The target is the Fe-S cluster assembly protein IscX from Bacteroidota: MNHFEPPIKWSDHEDVAMALYEKFGDDFTEAKIYRIRFTELIDWVLSLPNFEGTREQANEGHLEQIQAKWVYEWRDNQ

The starting binder is an antibody Fv: VH: QVQLVQSGAEVKKPGASVKVSCKAFGYTMTNYLIHWVRQAPGQGLEWVGWINFNSGETNYAQKFQGRVTMTRDTSISTAYMELSRLRSDDTAVYYCARLIWFNEDEHIWGQGTMVTVSS VL: DIQMTQSPSSVSASVGDRVTIACRASESTIQILNWYQQRPGKAPQLLIYAASLLKSGVPSRFSGSGSGTDFTLTINSLQPEDFATYYCQQSDDGFYTFGGGTKLEIK

A model of the two together, with the target as the first chain:
């Protein structure tokens, strides 16, 4: 059985954040996460392999939650 | 420079509707939320809802479900909030705002629109 | 909906005093907690974001702390311009809630 993961969407803030943490690792620190521009974050989320969503569906509320959850994920793994 | 400019003060009778506008100046960004927050005289801040300016998606506080409609016209960079079946306790200053915590220069409030509901 | 309870609702203090304002969430699920300052007749201004991060240009006498359900704003060595109303504000899954406010008055 292949590892098929269900698609993730803009509203799946924890799953998106976990995917970003897995992609960038421990060296992408809390300080760097807080300095990301929203346009960069949008591009990175859209590039996640299991992501289903469009640029037009992004919004600042989703992006803020994703960054906050990414910071918490990073903290939890130190 | 980013700025939100709101329409002028309104005086309405109970039972009427009001539509407040909020025009964005200073950049073209397709993925922002416009929030609406109100403040009755001498009272605290109350979140009404937001609209995704690009998609038109909305999210309203439960208190305002069924009475508030938020729309936007992307061709003129303008968001709208319409509140129907007005009551005297809807008297407030209504603000539009961009409430983002990253990139500190983009956190902005409009100047506010006073809506007065009286017989 | 998550409710935010601020205390005290008002406080009288003198220039130079230290003041602490509390904000409590009804649930521990909030992830973003901000603090705003509002002077009379003006729109609110962001002061602190993500519980403890100062917005650019905010004096270092302001600090924020807390997590979970309990958050505080502290103002060290009050200045005349600090007499204003302060609001906490949370966001959770696309919903936003302000606290009831704390009016800081000159004694």
């Amino acid at each position: 059985m292949n590892h098929f993961e269900p698609p993730i969407k803009w509203s799946d803030h924890e799953d998106v954040a976990m995917a970003l943490y897995e992609k960038f690792g421990d060296d992408f620190t809390e300080a760097k996460i807080y300095r990301i521009r929203f346009t960069e974050l949008i591009d990175w989320v859209l590039s996640l392999p299991n992501f289903e969503g469009t640029r037009e569906q992004a919004n600042e509320g989703h992006l803020e939650q994703i960054q906050a959850k990414w910071v918490y994920e990073w903290r939890d793994n130190q | 420079q980013v700025q939100l400019v709101q329409s002028g003060a309104e005086v309405k009778k109970p039972g009427a509707s009001v539509k407040v506008s909020c025009k964005a100046f200073g950049y073209t960004m397709t993925n922002y939320l416009i929030h609406w927050v109100r403040q009755a005289p001498g009272q605290g801040l109350e979140w009404v809802g937001w609209i995704n300016f690009n998609s038109g998606e909305t999210n309203y506080a439960q208190k305002f479900q069924g009475r508030v409609t938020m729309t936007r016209d992307t061709s003129i960079s303008t968001a709208y909030m319409e509140l129907s079946r007005l009551r005297s306790d809807d008297t407030a200053v209504y603000y539009c705002a961009r409430l983002i915590w990253f990139n500190e220069d983009e956190h902005i409030w409009g100047q506010g629109t006073m809506v007065t509901v009286s017989s | 909906d998550i409710q935010m309870t601020q205390s005290p609702s008002s406080v009288s203090a003198s220039v130079g005093d230290r003041v602490t304002i509390a904000c409590r969430a009804s649930e521990s699920t909030i992830q973003i907690l901000n603090w705003y300052q509002q002077r009379p007749g003006k729109a609110p201004q962001l002061l602190i974001y993500a519980a403890s991060l100062l917005k650019s240009g905010v004096p270092s006498r302001f600090s924020g702390s807390g997590s979970g359900t309990d958050f505080t704003l502290t103002i060290n060595s009050l200045q005349p311009e600090d007499f204003a109303t302060y609001y906490c504000q949370q966001s959770d899954d696309g919903f936003y809630t302000f606290g009831g406010g704390t009016k800081l008055e000159i004694k």

The site is largely helical. The antibody's heavy chain surrounds target Glu60, which forms a salt bridge with heavy Arg98, while CDR-H3 reaches across target Tyr34, Phe38 and Glu64. The light chain also touches target Tyr34 and extends to Ala68 and Tyr72.

Antibody residues are labelled heavy or light and numbered sequentially along each chain. Each round is compared with the reference, the best design so far. All structures and outcomes here come from computational predictions of the interface, not from measurements.

## Round 1: Heavy 29

Heavy Met29→Glu leaves predicted affinity about the same. Methionine at this CDR-H1 position has no steady contact with IscX, and glutamate only grazes target Phe38 and Thr39. The starting design remains the reference.

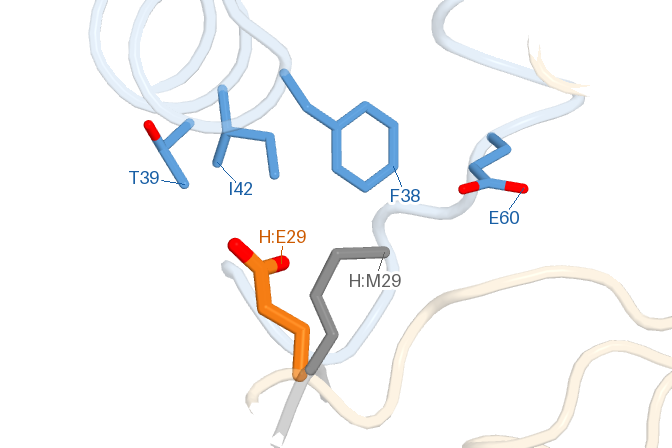
Heavy Met29→Glu near target Phe38 and Thr39, with the old side chain gray, the new one orange and target residues blue. In every panel, a dashed line is a polar contact in that particular model; the description keeps to bonds found in a majority of the models.

## Round 2: Heavy 33 and 99

With heavy Leu33→Gly + heavy Leu99→Asp, predicted binding is weaker. Heavy Leu33 rests against target Asn59 and Glu60, while heavy Leu99 brushes target Glu64. The variant cannot be placed reliably, so lost packing and repulsion between acids are only possible explanations.

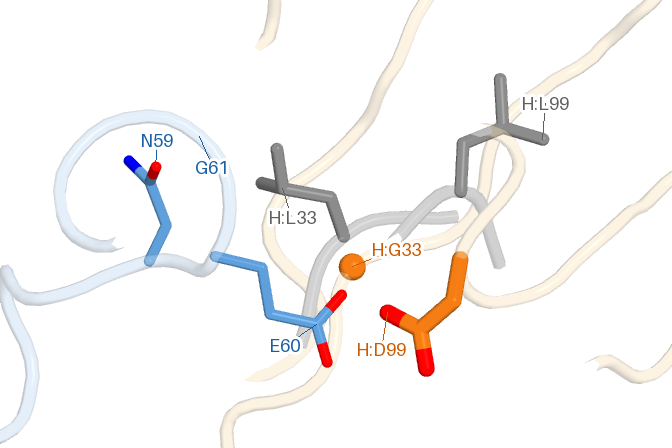
Heavy Leu33→Gly + heavy Leu99→Asp, laid onto the reference pose beside target Asn59, Glu60 and Gly61.

## Round 3: Heavy 100 and 102

Heavy Ile100→Leu + heavy Phe102→Met makes little difference to predicted affinity and is not kept. Leucine retains isoleucine's packing against target Glu60 but loses Phe38. Methionine keeps the ring's contacts with target Phe38 and Gln67, trading Glu64 for Leu41. CDR-H3 seems to tolerate these hydrophobic swaps together.

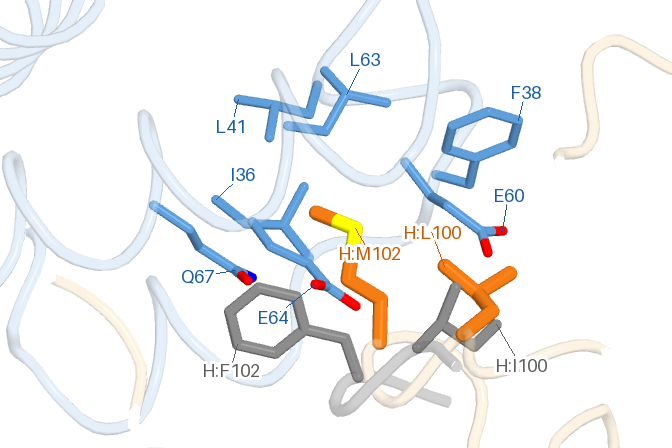
Heavy Ile100→Leu + heavy Phe102→Met among target Phe38, Leu41, Glu60, Glu64 and Gln67.

## Round 4: Heavy 55 and 101

Predicted affinity falls with heavy Ser55→Lys + heavy Trp101→Tyr. The serine has no stable target contact, whereas the tryptophan lies against target Tyr34, Glu64, Gln67 and Ala68. The variant's binding position is uncertain, so contacts cannot explain the decline.

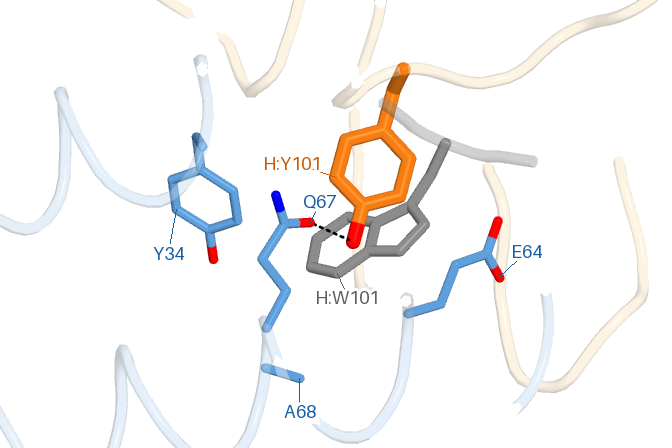
Heavy Trp101→Tyr with target Tyr34, Glu64, Gln67 and Ala68.

## Round 5: Heavy 29 and 101

Heavy Met29→Glu + heavy Trp101→Val makes predicted binding much stronger, and the pair becomes the new reference. The glutamate makes no lasting contact and changes little alone in round 1, which points to valine.

The tryptophan's broad packing disappears, but the backbones of heavy Val101 and Phe102 now hydrogen-bond to target Glu64, and heavy Ile100 packs against it too. A compact side chain probably lets the loop settle where its backbone can reach this glutamate.

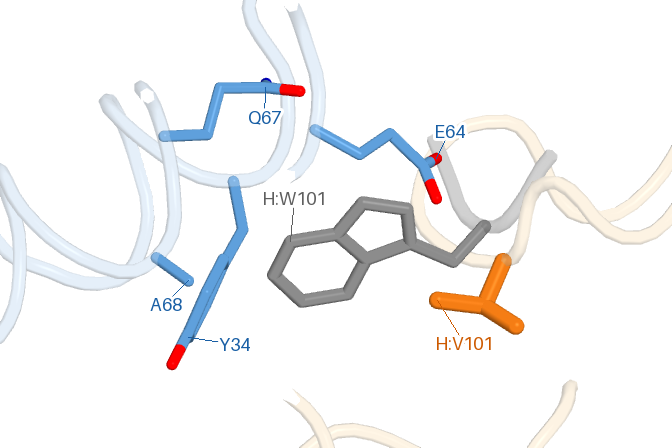
Heavy Trp101→Val with target Tyr34, Glu64, Gln67 and Ala68.

## Round 6: Heavy 102

Heavy Phe102→Gln lowers predicted affinity. In the reference, phenylalanine contacts target Tyr34, Glu64 and Gln67 while its backbone bonds to Glu64. Glutamine instead leans on target Phe38 and hydrogen-bonds to the backbone of Ile36. That bond apparently cannot repay the lost ring packing and hold on Glu64.

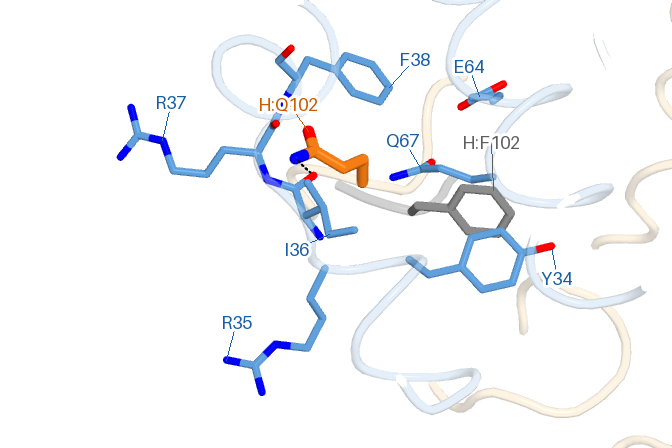
Heavy Phe102→Gln amid target Tyr34, Ile36, Phe38, Glu64 and Gln67.

## Round 7: Light 31 and 53

With light Gln31→Gly + light Leu53→Tyr, predicted affinity rises, and both mutations are carried forward. Tyrosine keeps leucine's contact with target Tyr34 and adds packing and a hydrogen bond to Glu30.

Glycine gives up glutamine's contacts with target Gln65 and Lys69, and its backbone bonds to Tyr72. Next door, light Ile30 gains packing against target Glu14, Lys69 and Tyr72. The benefit could come from tyrosine's reach, a resettled CDR-L1, or both.

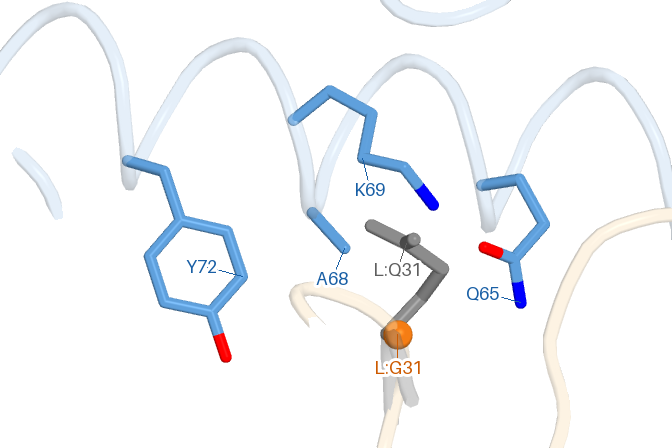
Light Gln31→Gly beside target Gln65, Ala68, Lys69 and Tyr72.

## Round 8: Heavy 33 and light 91

Predicted binding is much weaker with heavy Leu33→Phe + light Ser91→Gly. Phenylalanine preserves leucine's contacts and adds target Gly61. Glycine loses the hydrogen bonds that serine's side chain and backbone make to target Gln65, and the salt bridge between light Asp92 and target Lys69 also goes. The visible losses lie in the light chain, though the bulkier ring may contribute.

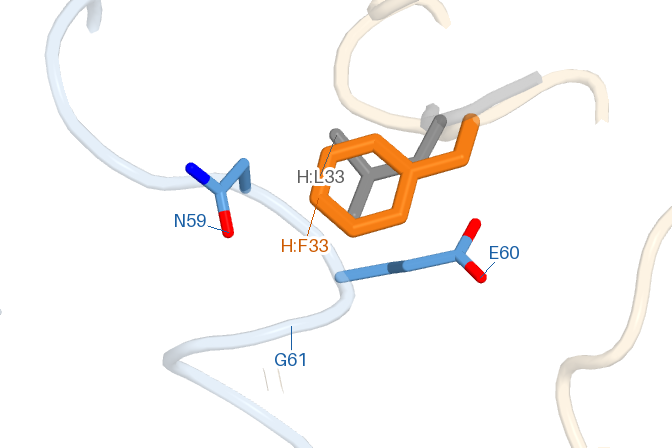
Heavy Leu33→Phe next to target Asn59, Glu60 and Gly61.

## Round 9: Heavy 101 and light 96

After heavy Val101→Pro + light Tyr96→Trp, predicted affinity falls sharply. Proline touches target Phe38, and the backbone bonds from heavy 101 and 102 to target Glu64 vanish. Proline has no backbone NH to donate, which makes it a plausible cause. The light mutation, not tested alone, removes a faint contact with target Gly61.

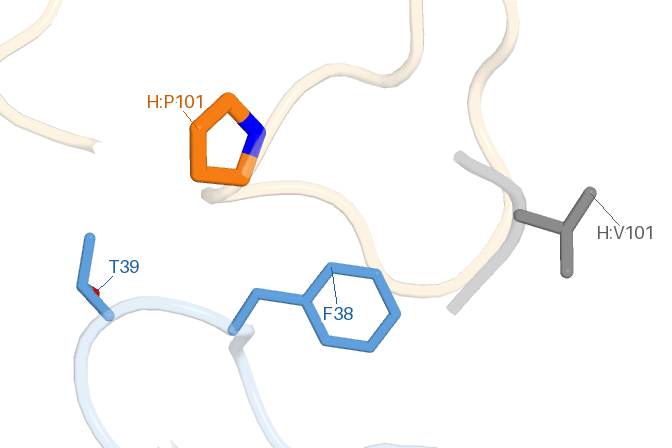
Heavy Val101→Pro near target Phe38 and Thr39, with the old binder laid onto the new pose.

## Round 10: Heavy 102 and light 92

Heavy Phe102→Asn + light Asp92→Gly weakens predicted binding. Like glutamine in round 6, asparagine leaves target Tyr34, Glu64 and Gln67 for Ile36 and Phe38, and heavy Val101 also loses its bond to target Glu64. Glycine exchanges the salt bridge to target Lys69 for a backbone bond to Gln65. Either trade could be costly.

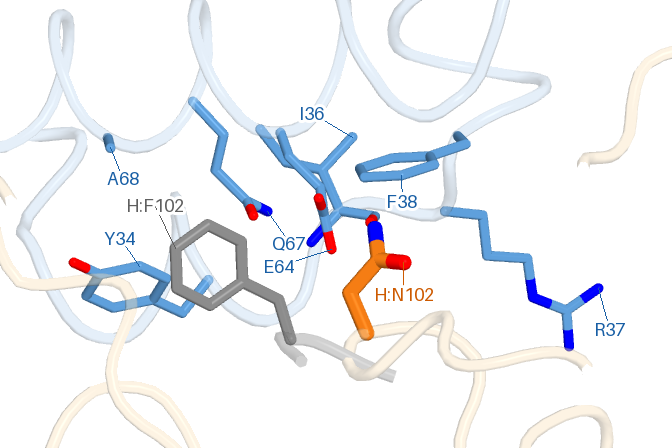
Heavy Phe102→Asn among target Tyr34, Ile36, Phe38, Glu64 and Gln67.

## Round 11: Heavy 102 and light 91

Heavy Phe102→His + light Ser91→Leu brings a large fall in predicted affinity. Histidine sits against target Phe38 and reproduces none of phenylalanine's contacts, suggesting that a ring alone is not enough. Leucine still touches target Gln65 but lacks serine's hydrogen bonds to it. Both chains thus lose interactions, and their shares cannot be separated.

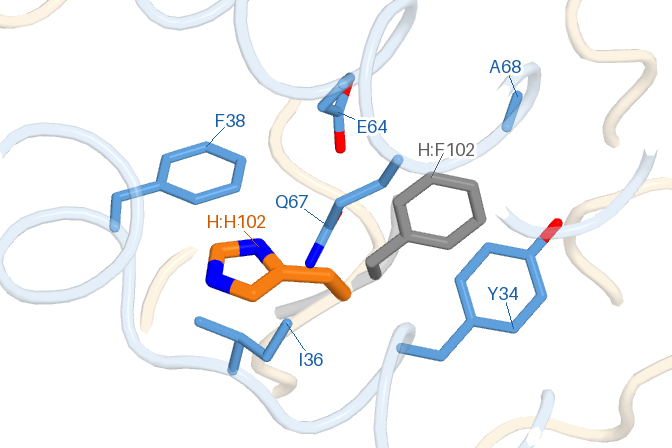
Heavy Phe102→His with target Tyr34, Phe38, Glu64 and Gln67.

## Round 12: Heavy 52

Predicted binding is stronger with heavy Asn52→Asp, which joins the reference. Asparagine in this CDR-H2 position only skims target Ala58 and Asn59, while aspartate hydrogen-bonds to Asn59, plausibly because a carboxylate is a stronger acceptor of similar size.

Nearby, heavy Thr30 gains contact with target Phe38. Heavy Asn31 moves its packing from target Ala58 to Asn59 and bonds to the backbone of Glu56, although heavy Leu33 loses its packing against target Glu60.

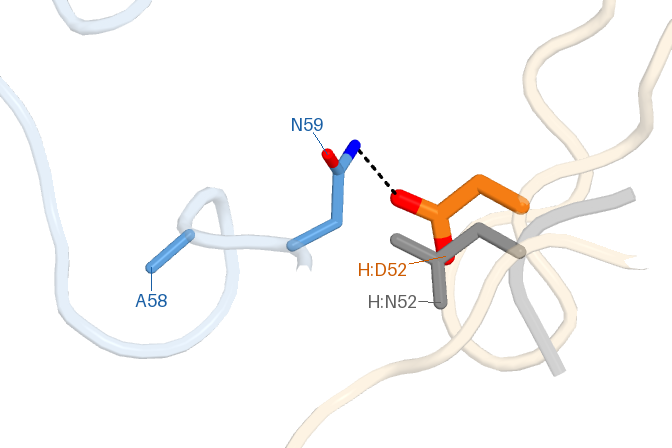
Heavy Asn52→Asp beside target Ala58 and Asn59.

## Round 13: Heavy 100 and light 91

With heavy Ile100→His + light Ser91→Asn, predicted binding is far weaker. Histidine gains a hydrogen bond to target Glu64 but drops isoleucine's contact with Phe38. Asparagine, though polar, fails to keep serine's bonds to target Gln65, and light Asp92 loses its salt bridge. Every replacement of light Ser91 so far accompanies a steep decline, but always alongside another mutation.

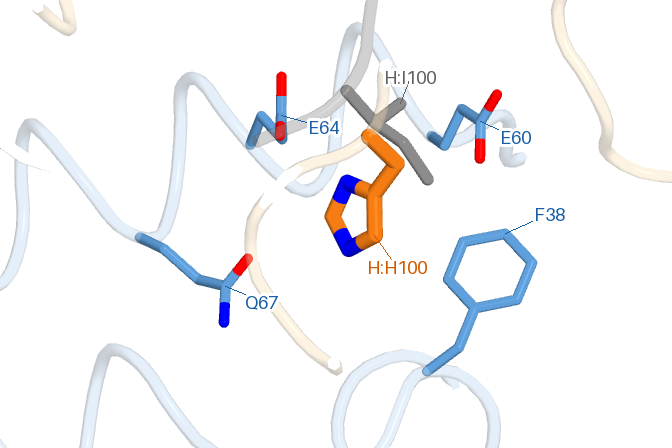
Heavy Ile100→His amid target Phe38, Glu60, Glu64 and Gln67.

## Round 14: Heavy 103 and light 50

Predicted affinity falls with heavy Asn103→Tyr + light Ala50→Lys. The asparagine hydrogen-bonds to the target backbone at Tyr34, Arg35 and Ile36, whereas tyrosine engages Phe38 instead. Lysine touches target Tyr34 as alanine does, but light Tyr53 stops packing against target Glu30. Either larger side chain may fit its surroundings less well.

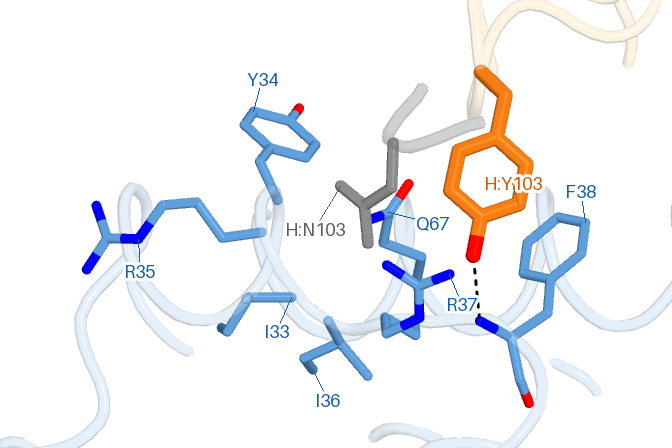
Heavy Asn103→Tyr along target Tyr34, Arg35, Ile36 and Phe38.

## Round 15: Light 30

Light Ile30→Asp leaves predicted binding essentially unchanged, so the reference stands. Aspartate keeps the packing against target Lys69 and Tyr72 and the backbone bond to Lys69. It also puts a negative charge near target Glu14, a repulsion that the nearby lysine may offset.

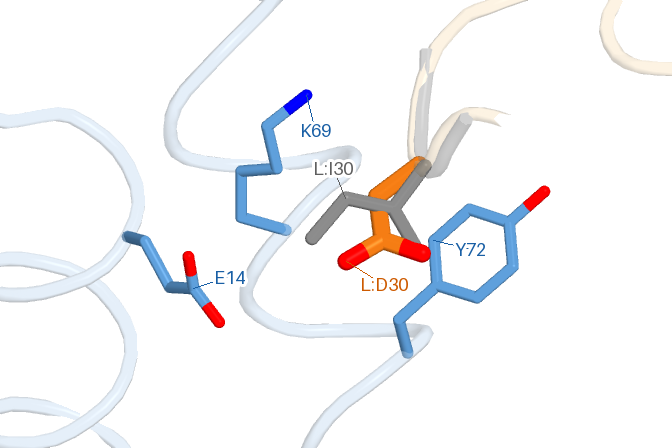
Light Ile30→Asp with target Glu14, Lys69 and Tyr72.

## What IscX wants from a binder

The best design is the round 12 variant, with predicted binding much stronger than at the start. It carries heavy Met29→Glu + Asn52→Asp + Trp101→Val and light Gln31→Gly + Leu53→Tyr, and its interface is predicted with confidence.

Its sequence is: VH: QVQLVQSGAEVKKPGASVKVSCKAFGYTETNYLIHWVRQAPGQGLEWVGWIDFNSGETNYAQKFQGRVTMTRDTSISTAYMELSRLRSDDTAVYYCARLIVFNEDEHIWGQGTMVTVSS VL: DIQMTQSPSSVSASVGDRVTIACRASESTIGILNWYQQRPGKAPQLLIYAASYLKSGVPSRFSGSGSGTDFTLTINSLQPEDFATYYCQQSDDGFYTFGGGTKLEIK

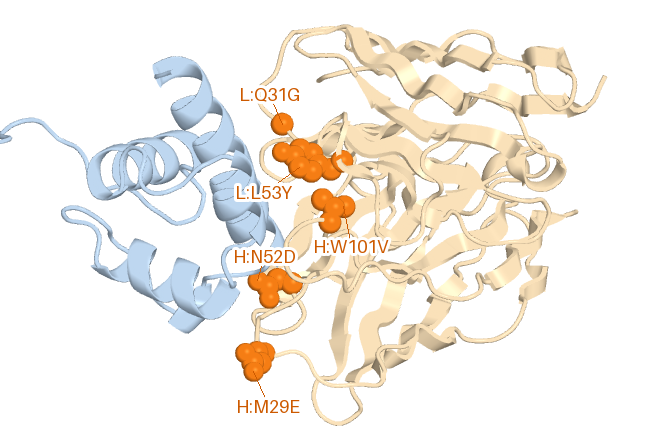
The final complex, with IscX pale blue, the antibody pale orange and side chains that differ from the start as orange spheres.

The predictions favor a CDR-H3 whose backbone can hydrogen-bond to target Glu64. That means compact valine at heavy 101, flanked by hydrophobic residues at heavy 100 and 102, with heavy Asn103 bonding to the target backbone from Tyr34 to Ile36. Aspartate at heavy 52 suits target Asn59, while heavy Tyr32, Leu33 and Arg98 engage target Glu60.

In the light chain, the favored arrangement has small, polar Ser91 bonding to target Gln65 and acidic light Asp92 and Asp93 pairing with target Lys69. Light Gly31 and Tyr53 are favored as a pair, while light 30 accepts isoleucine or aspartate.

The predictions argue against polar replacements at heavy 102 and bulky aromatics or proline at heavy 101. They also caution against replacing heavy Leu33 or Asn103, or light Ser91 or Asp92. Most of these warnings rest on paired mutations, so they are firmer for the combinations than for any single residue.